Designing an antibody Fv against a KTSC domain-containing protein

The target was a KTSC domain-containing protein from an unclassified Pseudomonas.

Target sequence (residues written without a prefix): MQRYKNLSGESGVIAFEIREGAILIEFHDQSLYLYNTEKPGTAALAQLQKLANAGQGLNSYITRHIGKNYFDKIR

Starting Fv (heavy chain H: and light chain L:, each numbered sequentially): VH: EVQLVQSGAEVKKPGESLKISCQAFGYTFSSHSIEWIRQMPGQGLEWIGLIDPGSSVTNYNENFKGQATLSADKSSSTAYLQWSSLKASDTAMYFCAREIPIGPFGSALAYWGQGTMVTVSS VL: DVVMTQTPLSLPVTPGEPASISCTSGQSLLDSDGNTYLHWYLQKPGQSPKLLIYKVSNRASGVPDRFSGSGSGTDFTLKISRVEAEDVGVYFCSQLKQRLATFGQGTKLEIK

A model of the two together, with the target as the first chain:
Amino acid sequence: MQRYKNLSGESGVIAFEIREGAILIEFHDQSLYLYNTEKPGTAALAQLQKLANAGQGLNSYITRHIGKNYFDKIR
Amino acid sequence: EVQLVQSGAEVKKPGESLKISCQAFGYTFSSHSIEWIRQMPGQGLEWIGLIDPGSSVTNYNENFKGQATLSADKSSSTAYLQWSSLKASDTAMYFCAREIPIGPFGSALAYWGQGTMVTVSS
Amino acid sequence: DVVMTQTPLSLPVTPGEPASISCTSGQSLLDSDGNTYLHWYLQKPGQSPKLLIYKVSNRASGVPDRFSGSGSGTDFTLKISRVEAEDVGVYFCSQLKQRLATFGQGTKLEIK
Repeated sequence: MQRYKNLSGESGVIAFEIREGAILIEFHDQSLYLYNTEKPGTAALAQLQKLANAGQGLNSYITRHIGKNYFDKIR
Repeated sequence: EVQLVQSGAEVKKPGESLKISCQAFGYTFSSHSIEWIRQMPGQGLEWIGLIDPGSSVTNYNENFKGQATLSADKSSSTAYLQWSSLKASDTAMYFCAREIPIGPFGSALAYWGQGTMVTVSS
Repeated sequence: DVVMTQTPLSLPVTPGEPASISCTSGQSLLDSDGNTYLHWYLQKPGQSPKLLIYKVSNRASGVPDRFSGSGSGTDFTLKISRVEAEDVGVYFCSQLKQRLATFGQGTKLEIK
């Protein structure tokens, strides 16, 4: 897991891991979510990976556009 | 320090349109949503909608679809609320606010602009 | 559309005494992730609202510990253990979920 830069200092995302066709995202409560090409789909997944690498806007994007459209809750 | 600065008060007549601005300072504009809330005189708070400047996605309160239009200009770090065909009942203080995500499925409104008073009278 | 109902709408309080404000939602605010996205805001006279409590019981930065929140499901309470003059204003409960935000009607706290 790579640490999320959290450039705003106010994000609840603490870490992520980019995989082929997927991303894992960990929140401050230690919950862990898997997103892939099935859920939320290819276009949304690409945006998640972009925002994760950028270190800002990821949590807001998830809250507003992805919601519960994750593939699996790992933890 | 995060700061949201809104445009000045406006006096309008019924049927006119409105465009008010909310300029953001102290953070990367595209990293958080801007939300709009109004408060009619002596009354509570009413959510209008949000815009995500990074993706340009908007969500609106169903009661205001077709009336409110939200936009953002990343080059000036400014969000806009446009309102078509104003009625006297649209007289209110209009606030912009920046969300802060507090989990995977929810946010809170941590930073608020000073408000823009809009008076619509015949 | 989640209706948020606050009681009382007006709350006169003697300084130094406790105060309690109730917020009831028309639907459970418990999310499937175990979080409850219920917040409290304070709007002091002539000011914009400010975040006071988030997710039921977490105080926002700079909020004194005399403010506490509690509740679950549909019923929530904001308590002030000892009211001070600076606590005057209108208190709003709210919920903010993915596509919808709603606010209670507000409770005006005033010194008698």

All structures and binding outcomes here were computed, and none was measured.

1. H:F105->G removed an aromatic ring from CDR-H3 of the starting design, which had no reliable pose and so no assignable contacts. Predicted affinity diminished versus the start, which remained the current lead. The variant also lacked a reliable pose, so contacts could not explain the decline.

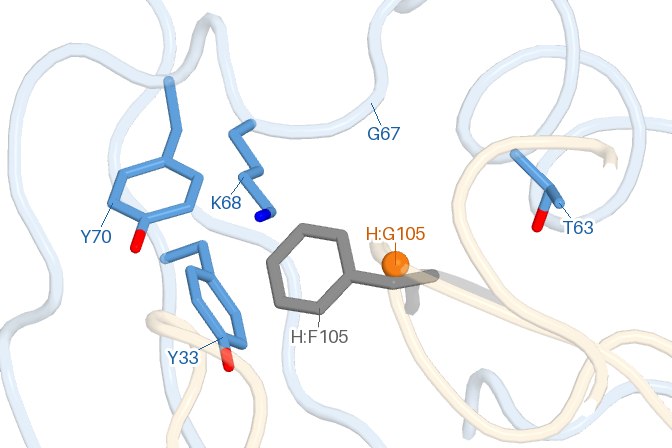
H:F105->G with target Y33, T63, G67, K68 and Y70, showing the old side chain in gray, the new in orange and the target in blue. Each close-up shows one of several predicted models, with close polar atoms joined by dashes; the text goes by what most predictions agree on, which may be fewer bonds.

2. H:P104->N replaced a CDR-H3 proline whose contacts were likewise unknown. The modelled interface was far more stable, and this variant became the current lead. H:N104 lay against F27 and hydrogen-bonded to D29 and S31, on the target's strands and an adjoining loop. An amide can donate and accept hydrogen bonds, unlike the proline ring, and this probably helped anchor the binder.

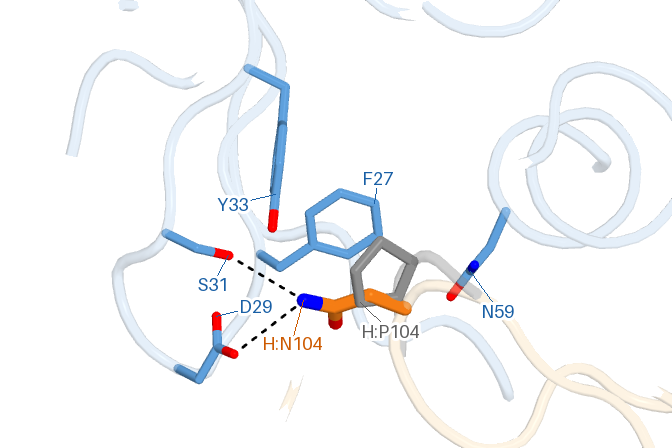
H:P104->N with target F27, D29, S31, Y33 and N59.

3. H:G103->T altered a CDR-H3 glycine that only grazed N59 and T63 on a target helix. The mutation seemed unfavorable to predicted binding and was dropped. H:T103 made a backbone hydrogen bond to T63, and contacts appeared elsewhere with S60 and R64. However, H:N104 lost its bonds to D29 and S31, and H:S107 its bond to T63. The branched residue may have distorted a turn that needed glycine's flexibility.

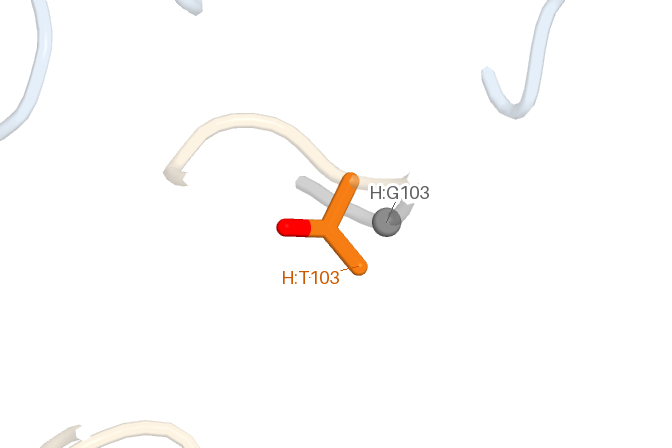
H:G103->T, with no target residue near enough to be drawn.

4. L:S32->A removed a CDR-L1 hydroxyl that sat at the fringe of K68. Computed affinity fell below that of the current lead, and serine stayed. The alanine also just brushed K68, so the contacts offered little explanation, although a hydroxyl may be the better neighbor for lysine.

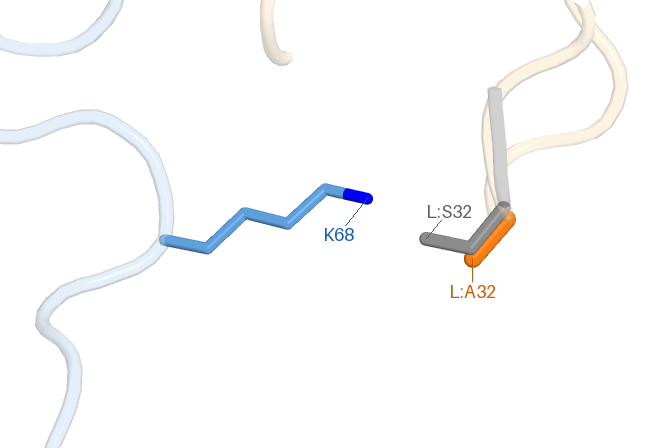
L:S32->A with target K68.

5. H:P101->F exchanged a CDR-H3 proline that rested on N59. The interface was predicted to be much more stable, and the mutation was carried forward. H:F101 reached S11 and S60 as well as N59. H:S33 and H:D52 gained hydrogen bonds to S60, and H:H32 took over from H:I100 against E10, while H:E99 lost contact with R64 and H:S107 its bond to T63. The larger ring plausibly filled the space between the target's S11 loop and the helix.

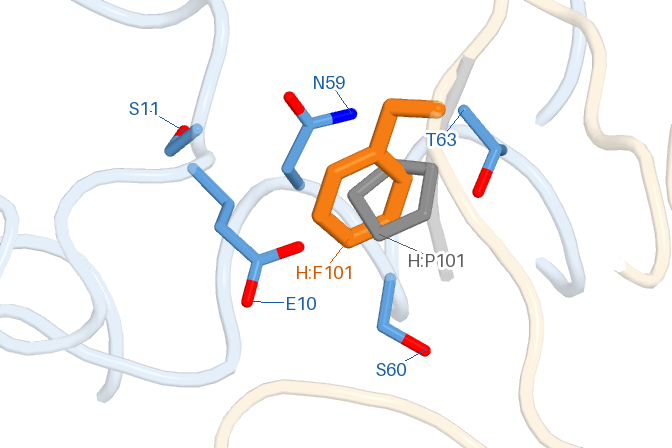
H:P101->F with target E10, S11, N59, S60 and T63.

6. H:F101 and H:N104 were in place when L:L30->V shortened a CDR-L1 residue that had no persistent target contact. The mutation appeared inconsequential for predicted binding and was not kept. Valine did not engage the target either. Nearby, L:D31 settled against K68 as L:S32 lost a hydrogen bond to it, perhaps an even trade.

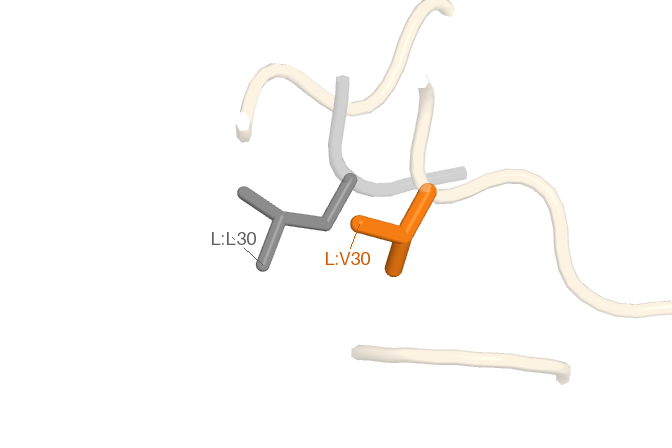
L:L30->V, with no target residue within drawing range.

7. H:S55->L replaced a CDR-H2 serine that touched Q47 and Y61 and made a backbone hydrogen bond with Q47. Predicted affinity dropped sharply, and the current lead stood. Leucine met L51 and Y61, but the Q47 bond disappeared, as did the bond from H:N59 to the backbone of R64. The extra bulk may have displaced CDR-H2, costing more than the hydrophobic contact returned.

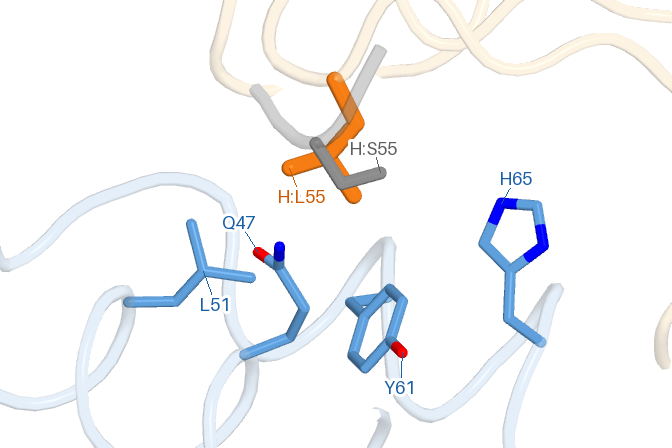
H:S55->L with target Q47, L51, Y61 and H65.

8. H:D52->I changed a CDR-H2 aspartate that hydrogen-bonded to S60. The modelled interface became more stable, making this variant the current lead. H:I52 lay across S60, Y61 and R64 on the helix. H:E99 gained contact with S60 and a hydrogen bond to T63, and H:F101 reached E10. Burying a carboxylate is costly, so a hydrocarbon probably suited this surface better despite the lost bond.

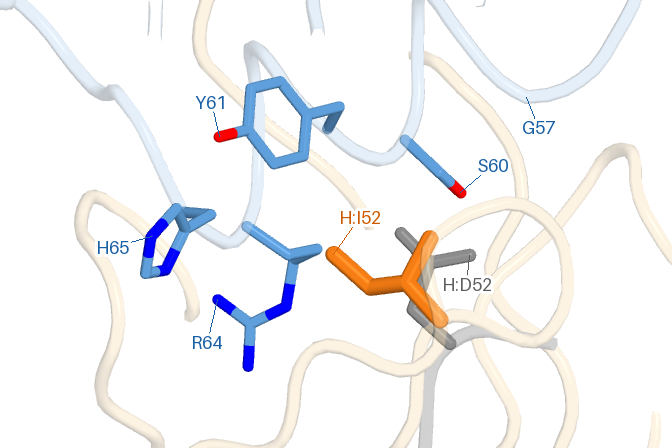
H:D52->I with target G57, S60, Y61, R64 and H65.

9. H:G106->N added a side chain to a CDR-H3 position that scarcely met T63. It seemed favorable to computed binding and was retained. The asparagine remained just as peripheral, while H:F101 gained contact with T63 and L:D31 no longer packed against K68. Direct contacts did not account for the gain, which may have come from the shape of the loop.

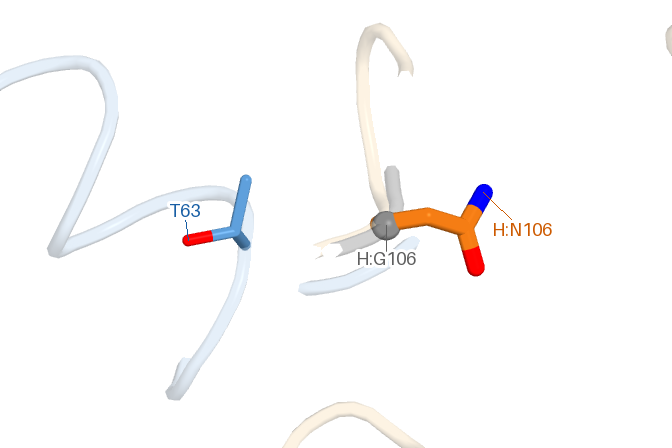
H:G106->N with target T63.

10. H:S31->L enlarged a CDR-H1 serine that lightly skirted S8, Q56, G57 and S60. Predicted affinity was greatly diminished versus the current lead, and the mutation was discarded. Leucine pressed against S8 and Q56, both in target loops. These polar surroundings probably offered too little room, and too little nonpolar surface, for a bulky hydrophobic group.

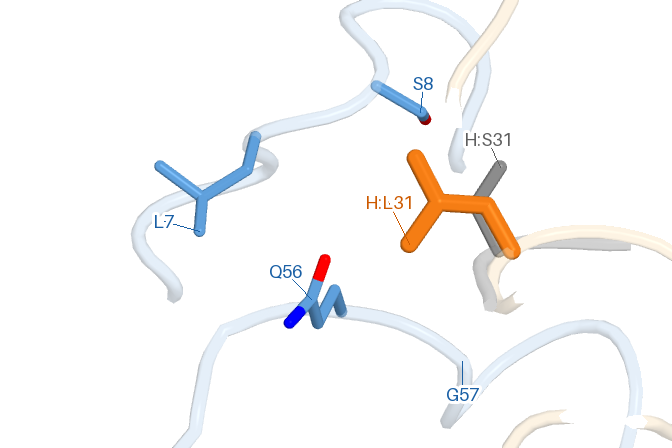
H:S31->L with target L7, S8, Q56 and G57.

11. H:F101->Y added a hydroxyl to the CDR-H3 ring that contacted E10, S11, N59, S60 and T63. The predicted interface was less stable, so phenylalanine stayed. Tyrosine kept N59 but shifted toward G12 and H28, hydrogen-bonding to the latter. The light chain gained contacts with R64 and H65, whereas H:I52 lost R64 and H:E99 lost S60 and T63. Accommodating the hydroxyl apparently drew the ring from its seat and loosened the heavy chain's hold on the helix.

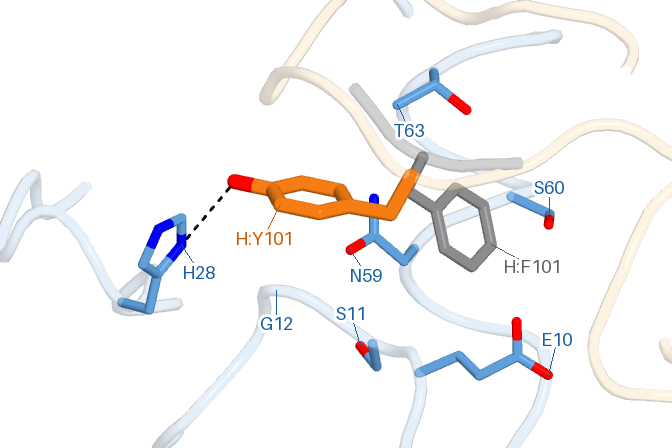
H:F101->Y with target E10, S11, G12, H28, N59, S60 and T63.

12. L:L100->R put a charge on a CDR-L3 position in only glancing contact with R64. This seemed to make little difference to predicted binding, and the current lead was unchanged. Arginine stayed equally marginal, which probably explained why a like charge was tolerated. L:R99 gained contact with R64, while L:Q98 lost G67.

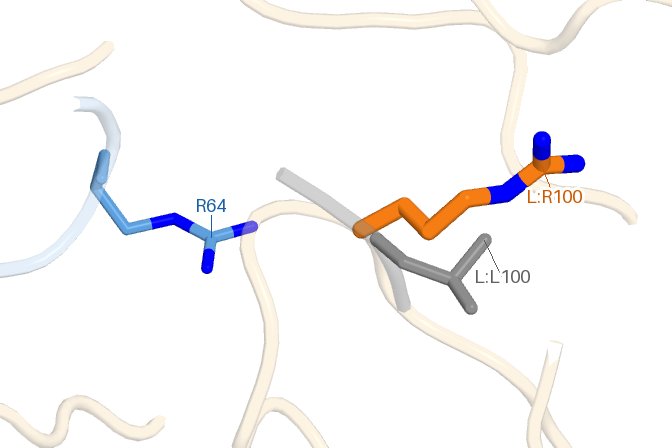
L:L100->R with target R64.

13. H:N106->L swapped the CDR-H3 amide at the edge of T63 for a hydrocarbon of similar size. Computed affinity diminished, and asparagine was kept. Leucine also hardly reached T63. L:D31 regained packing against K68, but L:Q98 lost a backbone hydrogen bond to R64. Asparagine had now outperformed both glycine and leucine, suggesting an indirect benefit from a small polar side chain.

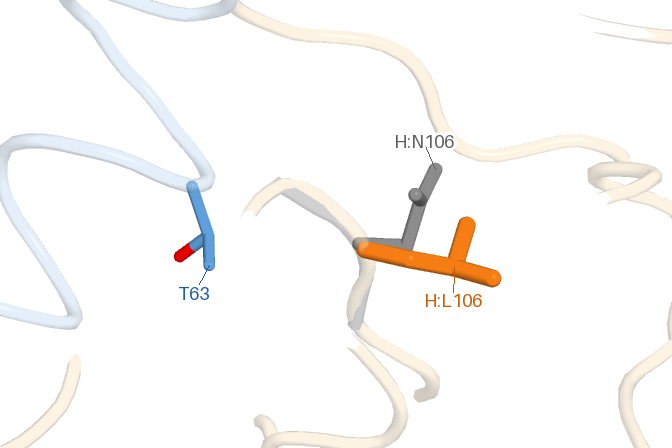
H:N106->L with target T63.

14. H:V57->Q replaced a CDR-H2 valine that lay on Y61 and H65. The modelled interface was about as stable as before, and the mutation was not adopted. Glutamine kept both contacts and hydrogen-bonded to H65, while H:F105 reached F27 and L:Q98 reached H65. The added bond may only have repaid the cost of removing water from the amide.

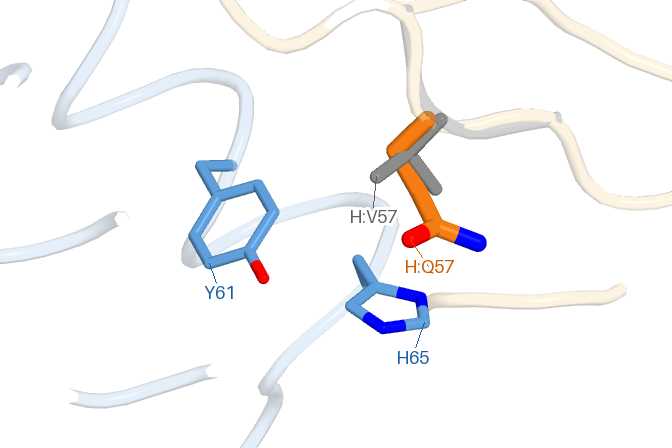
H:V57->Q with target Y61 and H65.

15. H:F105->L changed a CDR-H3 ring that by then contacted Y33, I62, G67, K68 and Y70. The mutation seemed neutral for predicted binding, and the current lead stood. Leucine held Y33, K68 and Y70 while giving up I62 and G67. Together with the earlier glycine result, obtained without a reliable pose, this suggested that hydrophobic bulk mattered more than aromaticity.

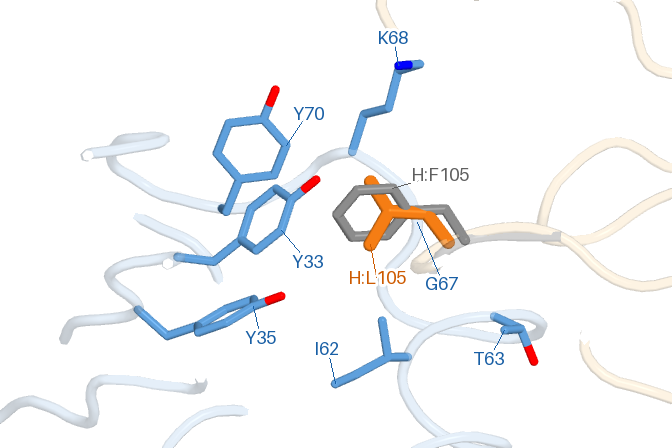
H:F105->L with target Y33, Y35, I62, T63, G67, K68 and Y70.

The best design overall was H:D52->I + H:P101->F + H:P104->N + H:G106->N. It had a confidently modelled interface and was predicted to bind far better than the start.

Final Fv: VH: EVQLVQSGAEVKKPGESLKISCQAFGYTFSSHSIEWIRQMPGQGLEWIGLIIPGSSVTNYNENFKGQATLSADKSSSTAYLQWSSLKASDTAMYFCAREIFIGNFNSALAYWGQGTMVTVSS VL: DVVMTQTPLSLPVTPGEPASISCTSGQSLLDSDGNTYLHWYLQKPGQSPKLLIYKVSNRASGVPDRFSGSGSGTDFTLKISRVEAEDVGVYFCSQLKQRLATFGQGTKLEIK

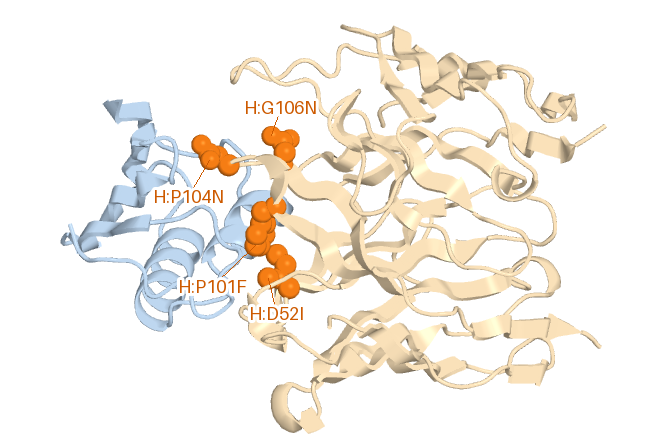
The whole final complex, with the target in pale blue, the binder in pale orange and side chains differing from the start as orange spheres.

The predictions favored a binder that gripped the target helix from N59 to H65 and extended CDR-H3 onto the strands. The large gains came from phenylalanine at H:101, between the S11 loop and the helix, and asparagine at H:104, bonding to D29 and S31. The helix face favored nonpolar isoleucine over aspartate at H:52, and the patch around Y33 and Y70 accepted either phenylalanine or leucine at H:105. Polar contacts that were never mutated completed the model: salt bridges from H:E35 to R64, H:R98 to E10 and L:D31 to K68, and hydrogen bonds from H:E99 to S60 and T63 and from CDR-L3 to R64 and H65.

The predictions also favored glycine at H:103, asparagine at H:106 and serine at H:31, H:55 and L:32, while L:30, L:100 and H:57 tolerated the substitutions tried. They argued most strongly against leucine in place of the small serines at H:31 and H:55, and also against a hydroxyl on the H:101 ring or any new contact gained at the expense of the hydrogen bonds anchoring CDR-H3.